# Mutating a nanobody against FliS

The target is the flagellar protein FliS from Planctomycetaceae.

Target sequence: MSFAQQAYRRSTQTQWTRIDLLLALYAATERTLLAGAAAVEQNDLDQASAKAVHARKQLLAILEGVEPGPDGGADNIRRLLTFCHHCVNVNTSASWNDAARIIRTLKSAFEGVQDEARQLEAAGEIPSLDVTSRRAVVA

Starting nanobody, numbered sequentially along the chain: QVQLQESGGGLVQPGGSLRLSCAASGDTSNILLLGWYRQSPGKQRELVATIFSQGDTNHVYSVKGRFTISRENAKNAWYLQMNSLKPEDTGVYYCHAEFRGGGDSWGQGTQVTVSS

Folding the sequences together gives this model.
């Protein structure tokens, strides 16, 4: 495979839809929370601390992407993310796992609208990633 | 542990409505999450609506605006109101509860068929 062919493949992979990037962020956050639970269970203080820093950044990134809407759904998501942050602060294996279950459930909700969201973006009703790449979190 | 039983499924014409009920037995004070999932033919089970419990407060989220989840604490039950039903809503609907600290329960599933 030529260098030009490899560069083209990388370019097309950066054109993921906004919903696909949101789902990837939720999946990464779920993995971080599960890893934090495992670190606490194993009494690995260094790893638990590292996962807590990472999880808080991910939760903040999700929160910053949640836009107010007319239906109140954004407020419910914000309250759940605040609860997840609290679970990380409690810092028990059980509380980390509770946060992970909440994030998985939110991810499942967006998976249920993934095809519709892709259709809206393809029709130009949602801006492409190239316009919002550094803050590409949507709700 | 908490046992869940669904009711209210059936056959309905497009545009119709159904109300699914989930009756819980046992102590529901430790529920973290409760909700409704569906499995359409040939698809994976997917979330339809959920309630997140925090103390005495319930936060609701529905994937589709045609569907509304509610909880009746006094009856230890929660409901899925489904309006403007479409053939694509056909599937088996399951109620689900997840508990603080771990563990979950599923109902047996109730069939919803939307067909003319």
């Amino acid at each position: 495979m030529s260098f030009a062919q490899q560069a083209y493949r990388r370019s097309t992979q950066t054109q993921w839809t906004r919903i696909d990037l949101l789902l990837a962020l939720y999946a990464a956050t779920e993995r971080t929370l599960l890893a934090g639970a495992a670190a606490v269970e194993q009494n690995d203080l260094d790893q638990a601390s590292a996962k807590a820093v990472h999880a808080r950044k991910q939760l903040l990134a999700i929160l910053e992407g949640v836009e107010p809407g007319p239906d109140g759904g954004a407020d419910n998501i914000r309250r759940l993310l605040t609860f997840c942050h609290h679970c990380v602060n409690v810092n028990t294996s059980a509380s980390w796992n509770d946060a992970a279950r909440i994030i998985r459930t939110l991810k499942s909700a967006f998976e249920g609208v993934q095809d519709e969201a892709r259709q809206l973006e393809a029709a130009g009703e949602i801006p492409s990633l190239d316009v919002t790449s550094r803050r590409a979190v949507v709700a | 542990q908490v046992q869940l039983q669904e009711s209210g499924g059936g056959l309905v014409q497009p545009g119709g409505s159904l109300r699914l009920s989930c009756a819980a037995s046992g102590d529901t004070s430790n529920i973290l999450l409760l909700g409704w999932y569906r499995q359409s033919p040939g698809k994976q089970r997917e979330l339809v609506a959920t309630i997140f419990s925090q103390g005495d407060t319930n936060h609701v989220y529905s994937v589709k605006g045609r569907f509304t989840i509610s909880r009746e604490n006094a009856k230890n039950a929660w409901y899925l109101q489904m309006n403007s039903l479409k053939p694509e809503d056909t599937g088996v609907y399951y109620c689900h509860a997840e508990f603080r600290g771990g563990g979950d329960s599923w109902g047996q599933g109730t069939q919803v068929t939307v067909s003319s």

Every structure and every effect on binding described here comes from a computer prediction, with nothing measured.

1. What does G103T do in the nanobody's CDR3? Result: the modelled interface deteriorates. In the parent, the backbone of Gly103 hydrogen-bonds to the target's Arg101, while the mutant cannot be placed on FliS with confidence. A branched threonine may restrict the backbone shape that this bond needs. The starting design remains the parent.

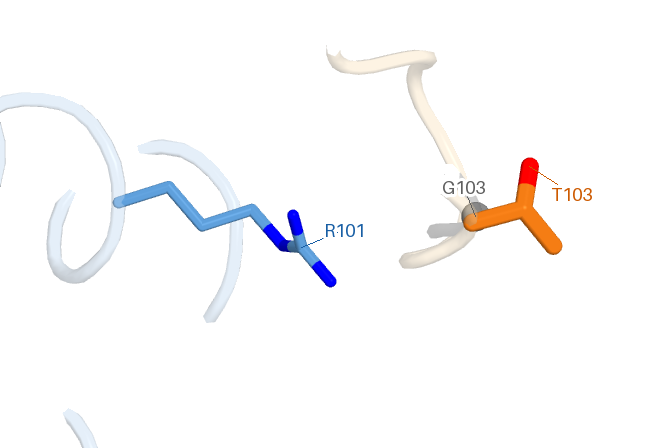
G103T beside the target's Arg101, with the old side chain in gray, the new one in orange and target residues in blue. These views use one predicted model apiece and draw its polar contacts as dashes; some don't hold up in repeat predictions, and the text doesn't count them.

2. What about R100L and G102T together, also in CDR3? Result: the mutant is far inferior by the score. Both original residues lie at the edge of the interface, Arg100 brushing the target's Phe83 and Asp98, and Gly102 its Asp98 and Arg101. The mutant has no reliable docking position. Such light contacts hardly explain so large a drop, though lost charge or loop flexibility might. Neither substitution is kept.

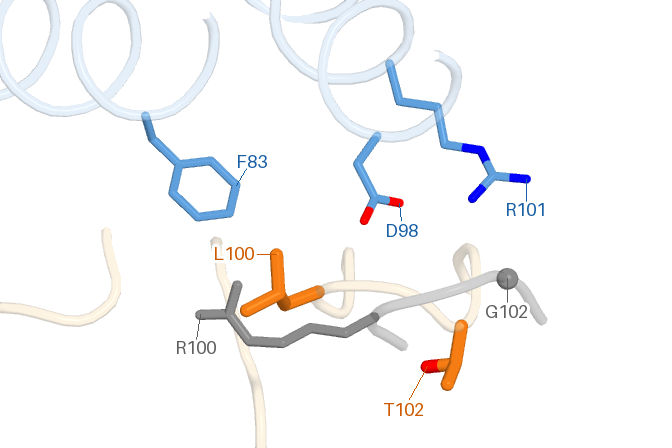
R100L and G102T with the target's Phe83, Asp98 and Arg101.

3. How does H59Y fare in CDR2? Result: it is predicted to improve binding. His59 rests against the target's Asn76 and Arg79, but Tyr59 only grazes its Ala109, and the whole nanobody shifts. The binder's Asp56 now forms a salt bridge with the target's Arg79, and the backbone of its Thr57 hydrogen-bonds to Asn76. In exchange, the binder's Leu33, Tyr61 and Val63 loosen from the target's Thr105, Ala109 and Gly112, respectively. The gain seems to come from the new pose more than from anything the tyrosine touches. This mutant becomes the parent.

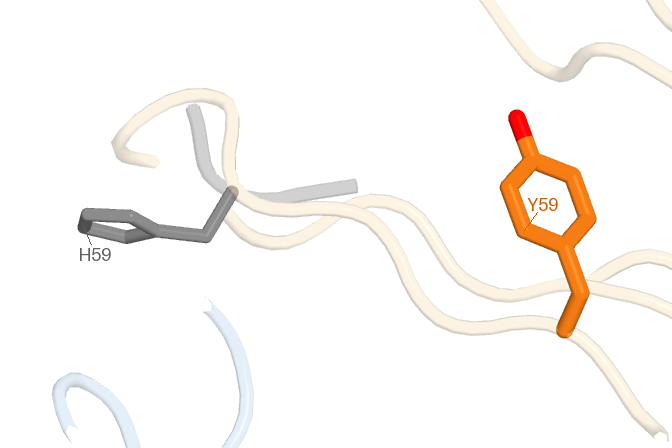
H59Y, with the old binder laid onto the new pose and no target residue near enough to draw.

4. Does the isomer swap L33I matter in CDR1? Result: the mutant outperforms the parent in silico. Since the shift, Leu33 has only skimmed the target's Thr105, whereas Ile33 nestles against Arg101, Ile102 and Thr105. Isoleucine branches closer to the backbone, which probably suits this patch of helix. Elsewhere, the binder's Arg100 settles against the target's Phe83, and its Tyr61 loses contact with the target's Glu116. L33I is carried forward.

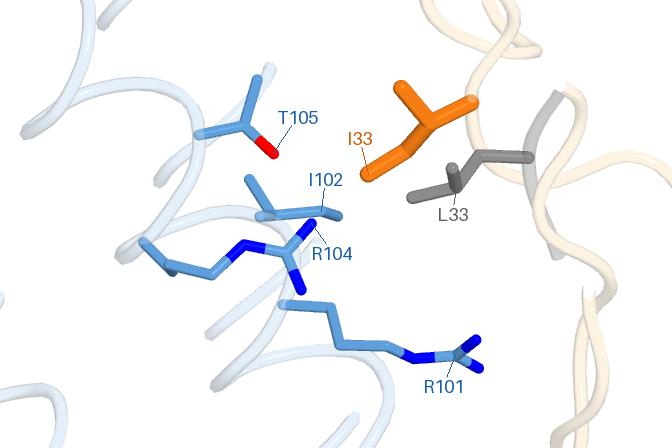
L33I with the target's Arg101, Ile102, Arg104 and Thr105.

5. What happens with T57Q in CDR2 and E98D in CDR3? Result: the pair is predicted to impair binding. Gln57 makes a backbone hydrogen bond to the target's Asn76, which Thr57 only brushes in this parent. The binder's Glu98, however, has salt bridges to the target's Arg101 and Arg104, and its replacement scarcely reaches Arg101. Aspartate has the same charge on a chain one carbon shorter, so lost reach is the likely cause, although the substitutions are not tested apart. The parent stands.

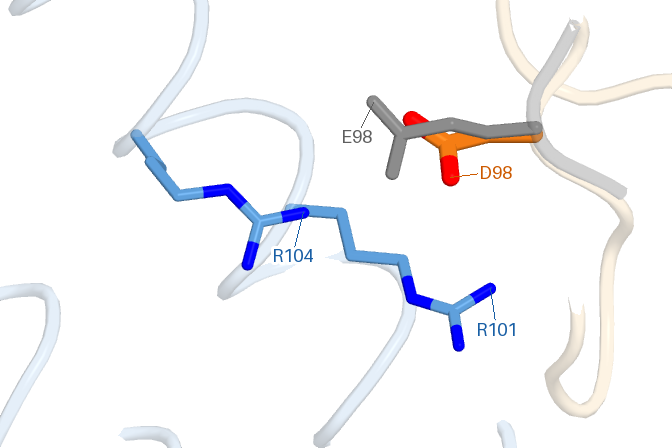
E98D with the target's Arg101 and Arg104.

6. What is the effect of F99L in CDR3? Result: the mutant underperforms in silico. The backbone hydrogen bond from position 99 to the target's Arg101 survives, and the binder's Lys64 gains one to the backbone of the target's Val138. But the binder's Leu32 pulls away from the target's Phe83 and Arg101, and its Arg100 also leaves Phe83. The aromatic ring may therefore help hold CDR1 and CDR3 in place. Phe99 stays.

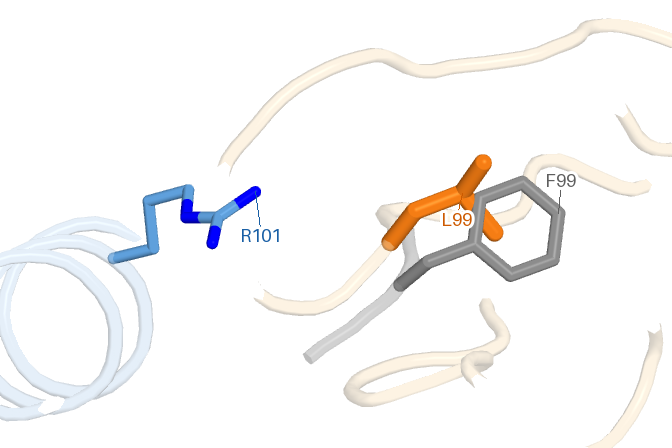
F99L with the target's Arg101.

7. How do N58M in CDR2 and R100K in CDR3 fare together? Result: the modelled interface improves. Asn58 makes only glancing contact with the target's Leu106 and Ala109, while Met58 lies firmly against both. Lys100 keeps the positive charge but gives up the arginine's contact with the target's Phe83, merely brushing its Asp98 and Arg101. A flexible, nonpolar methionine on a nonpolar patch is a plausible source of the gain, but the pairing leaves the credit unsettled. Both substitutions enter the parent.

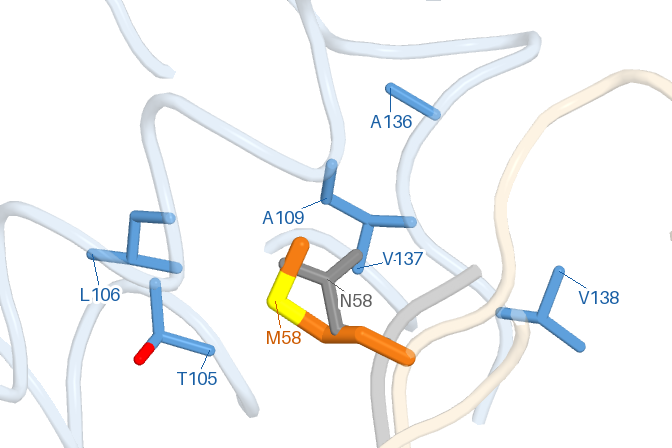
N58M with the target's Thr105, Leu106, Ala109 and residues 136 to 138.

8. What if CDR2 takes two isoleucines, T57I and M58I? Result: the mutant is about level with the parent by the score. Ile57 makes a backbone hydrogen bond to the target's Asn76, where Thr57 only skims Asn76 and Ala139. Ile58 keeps the contact with the target's Leu106 and trades Ala109 for Ile77 and Leu80. Meanwhile, the binder's Leu32 loses the target's Phe83, so gains and losses may cancel. The parent is unchanged.

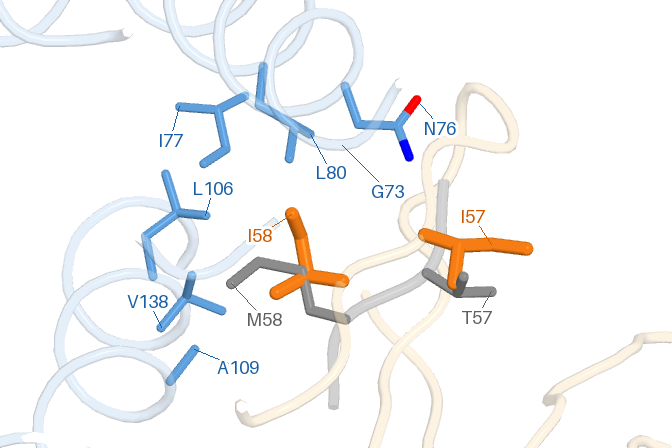
M58I and T57I among target residues including Asn76, Ile77, Leu80, Leu106 and Ala109.

9. What do F52Y and D56G do to CDR2? Result: the mutant is inferior by the score. Tyr52 keeps the phenylalanine's contacts with the target's Leu80, Ile102 and Thr105, and adds a hydrogen bond to Thr105. Gly56 has no side chain to replace the aspartate's contact with the target's Asn76 or its salt bridge to Arg79. The binder's Leu32 also slips off the target's Arg101. Either the emptied position 56 or a hydroxyl in largely nonpolar surroundings could be responsible, and both substitutions are dropped.

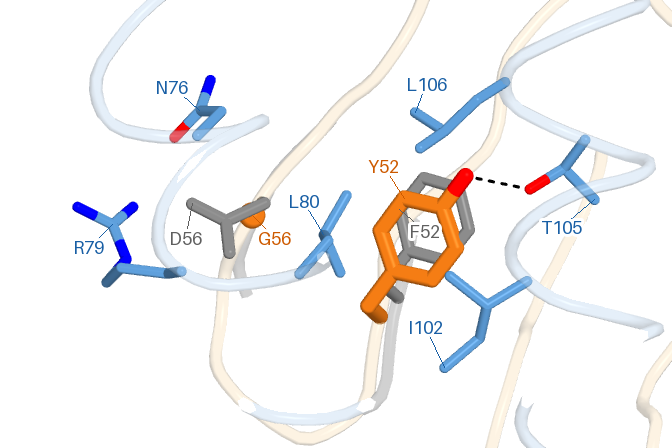
F52Y and D56G with the target's Asn76, Arg79, Leu80, Ile102, Thr105 and Leu106.

10. And F52L on its own? Result: the modelled interface deteriorates sharply. Phe52 spans the target's Leu80, Ile102 and Thr105, and with leucine there the prediction finds no convincing complex. Leucine is nonpolar too, but it probably lacks the broad, flat surface needed to cover these helical residues. The parent keeps Phe52.

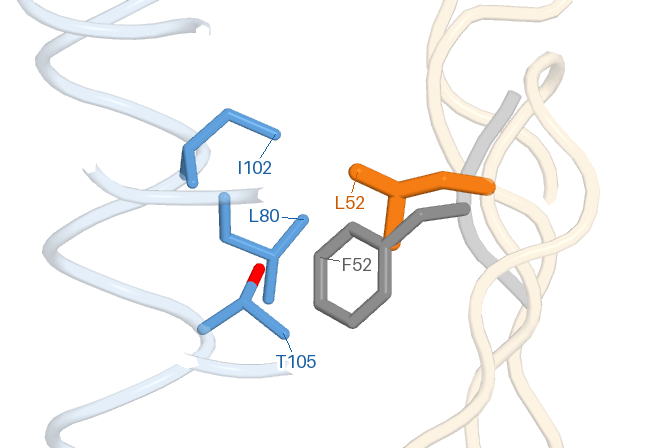
F52L with the target's Leu80, Ile102 and Thr105.

11. Does T57S, which removes a methyl group in CDR2, make a difference? Result: predicted binding is essentially unchanged. Thr57 lightly touches the target's Asn76 and Ala139, and Ser57 is just as loosely engaged with Asn76 and Val131. This side chain appears to contribute little. Thr57 is retained.

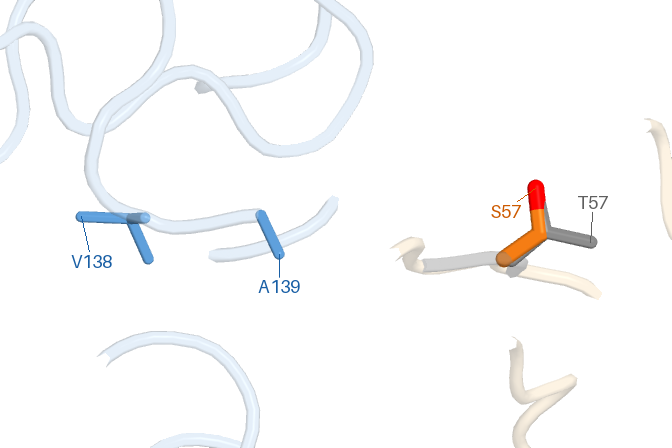
T57S with the target's Val138 and Ala139.

12. How does CDR1 respond to I33W? Result: the mutant underperforms by a wide margin in silico. Ile33 fits against the target's Arg101, Ile102 and Thr105, while the tryptophan version cannot be docked with any certainty. The large indole ring probably has no room against this helix. Ile33 stays.

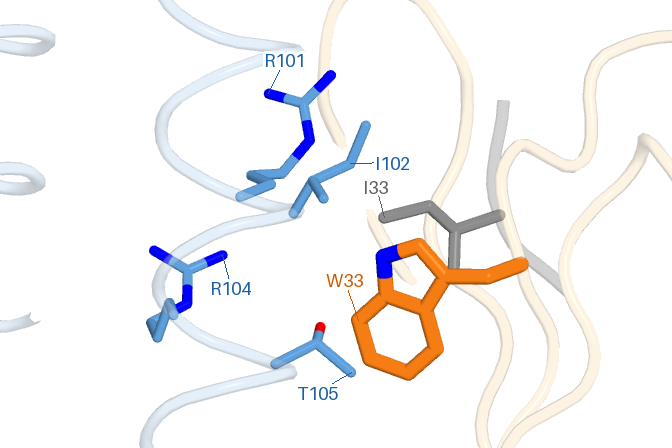
I33W with the target's Arg101, Ile102, Arg104 and Thr105.

13. What comes of pairing D56V in CDR2 with G103T in CDR3? Result: the modelled interface is about as good as the parent's. Val56 gives up the salt bridge but lies against the target's Asn76, Arg79 and Leu80, so nonpolar contact may substitute for the charge pair. Thr103 just grazes the target's Arg101, as Gly103 now does. G103T was costly in the starting design, where the glycine made a hydrogen bond that this parent lacks, which may explain the difference. Neither substitution is adopted.

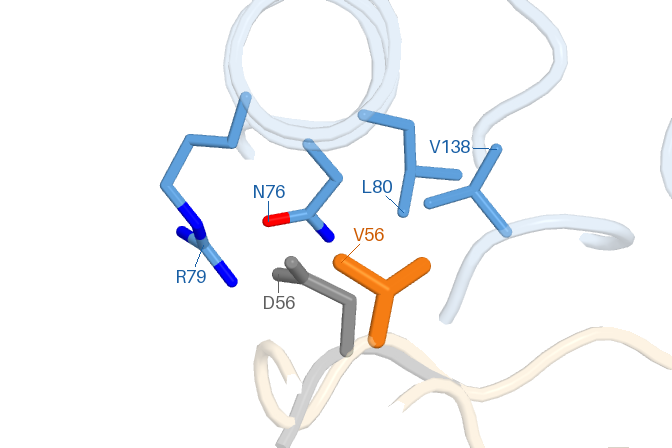
D56V with the target's Asn76, Arg79, Leu80 and Val138.

14. What does the rigid proline of G103P do to CDR3? Result: the mutant and the parent perform about equally in silico. Glycine and proline both make only faint contact with the target's Arg101. In the current pose, this position seems to need little backbone freedom. The parent carries on with Gly103.

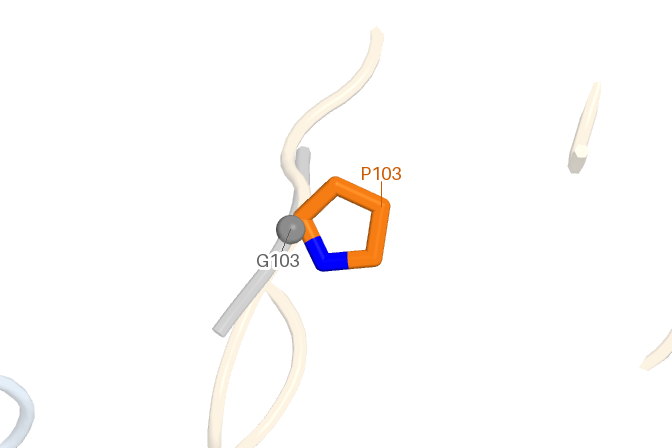
G103P, with no target residue near enough to draw.

15. How do K100L and G102N fare in the same loop? Result: they are predicted to impair binding severely. Lys100 and Gly102 both skim the target's Asp98 and Arg101. Leu100 does likewise and also brushes the target's Phe83, while Asn102 has no consistent contact. These small changes do not account for the outcome. As in mutant 2, a positive charge at 100 and a glycine at 102 disappear together, so either could be what matters. Both substitutions are discarded.

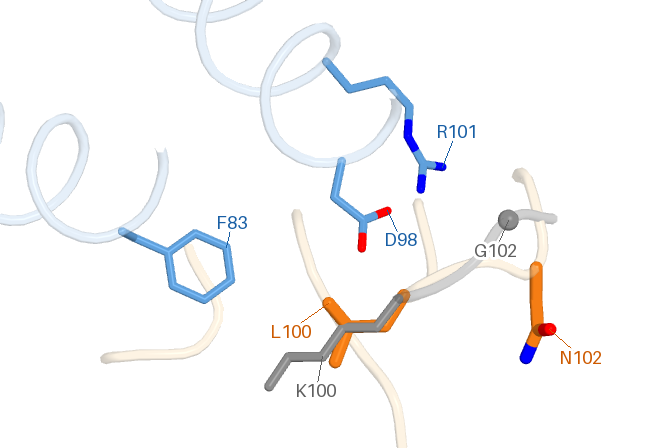
K100L and G102N with the target's Phe83, Asp98 and Arg101.

16. What does M58I do without T57I beside it? Result: the modelled interface neither gains nor loses appreciably. Met58 covers the target's Leu106 and Ala109, and Ile58 covers Leu80 and Leu106, while the binder's Leu32 loses touch with the target's Phe83 and Ile102. Together with mutant 8, this suggests that the patch accepts more than one nonpolar shape. Met58 remains.

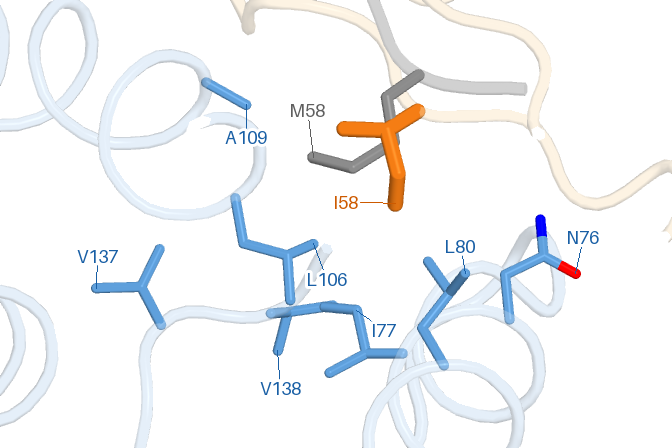
M58I among target residues including Leu80, Leu106 and Ala109.

17. What follows from L32V in CDR1? Result: the mutant is predicted to bind less well. Leu32 reaches the target's Phe83, Asp98, Arg101 and Ile102. With valine, the nanobody adopts a different pose, and Val32 meets the target's Leu60 instead. The shorter side chain may be unable to anchor CDR1 at the original site. Leu32 is kept.

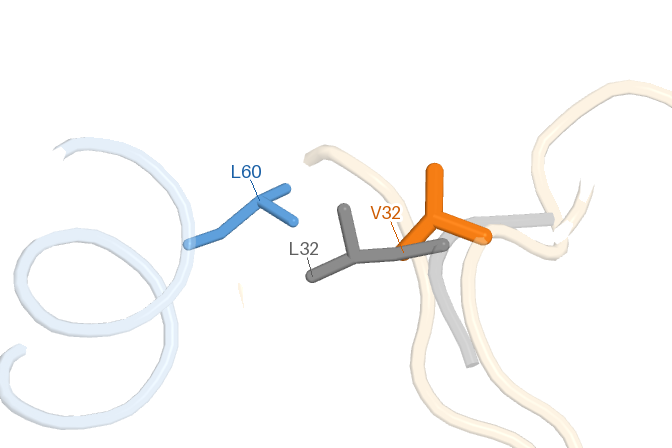
L32V with the target's Leu60, the old binder laid onto the new pose.

18. Does it matter if Y59F removes a hydroxyl from CDR2? Result: the modelled interface deteriorates. In this parent, Tyr59 only grazes the target's Val138. Phe59 makes no persistent contact, and the binder's Leu32 loses the target's Arg101. Tyrosine has now been favored over both histidine and phenylalanine, perhaps through an effect on the pose, but its direct contacts do not show why. Tyr59 stays.

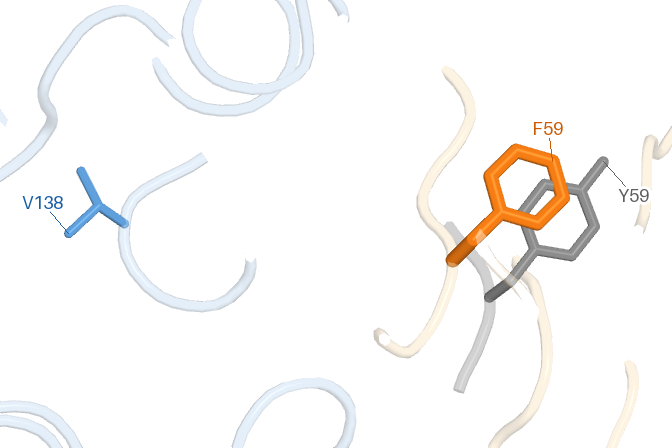
Y59F with the target's Val138.

The best design overall is mutant 7, which carries L33I, N58M, H59Y and R100K. It far outperforms the starting nanobody in silico, though its interface is predicted with only moderate confidence.

Final sequence: QVQLQESGGGLVQPGGSLRLSCAASGDTSNILILGWYRQSPGKQRELVATIFSQGDTMYVYSVKGRFTISRENAKNAWYLQMNSLKPEDTGVYYCHAEFKGGGDSWGQGTQVTVSS

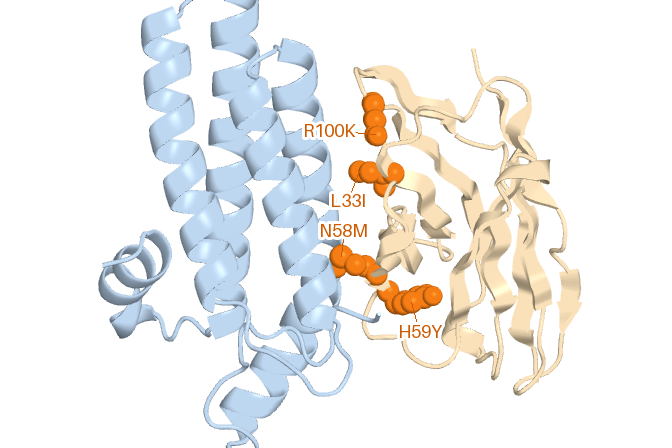
The final complex, with FliS in pale blue, the nanobody in pale orange and the side chains that differ from the start as orange spheres.

For this face of FliS, the predictions favor well-fitted nonpolar side chains against the helices. The binder's Leu32 reaches the target's Phe83 and Ile102, its compact Ile33 sits against Arg101, Ile102 and Thr105, and its aromatic Phe52 spans Leu80, Ile102 and Thr105. Methionine or isoleucine at binder position 58 covers the target's Leu106. The framework adds contacts that no mutant tests directly, including Leu47 and Val60 with the target's Ala109, Tyr61 with its Arg135, and Lys64 with its Asp71.

Around that core, the predictions favor an acid long enough to reach the target's Arg101 and Arg104, as the binder's Glu98 does. Binder position 56 appears to need a side chain against the target's Asn76 and Arg79, either aspartate or possibly valine. Tyr59 and Phe99 are preferred for reasons that seem indirect, while positions 57 and 103 look tolerant in the final pose.

The changes the predictions argue against are shortening the binder's Leu32, putting tryptophan at 33, replacing the ring at 52 or 99 with leucine, and giving up the positive charge at 100 together with the glycine at 102.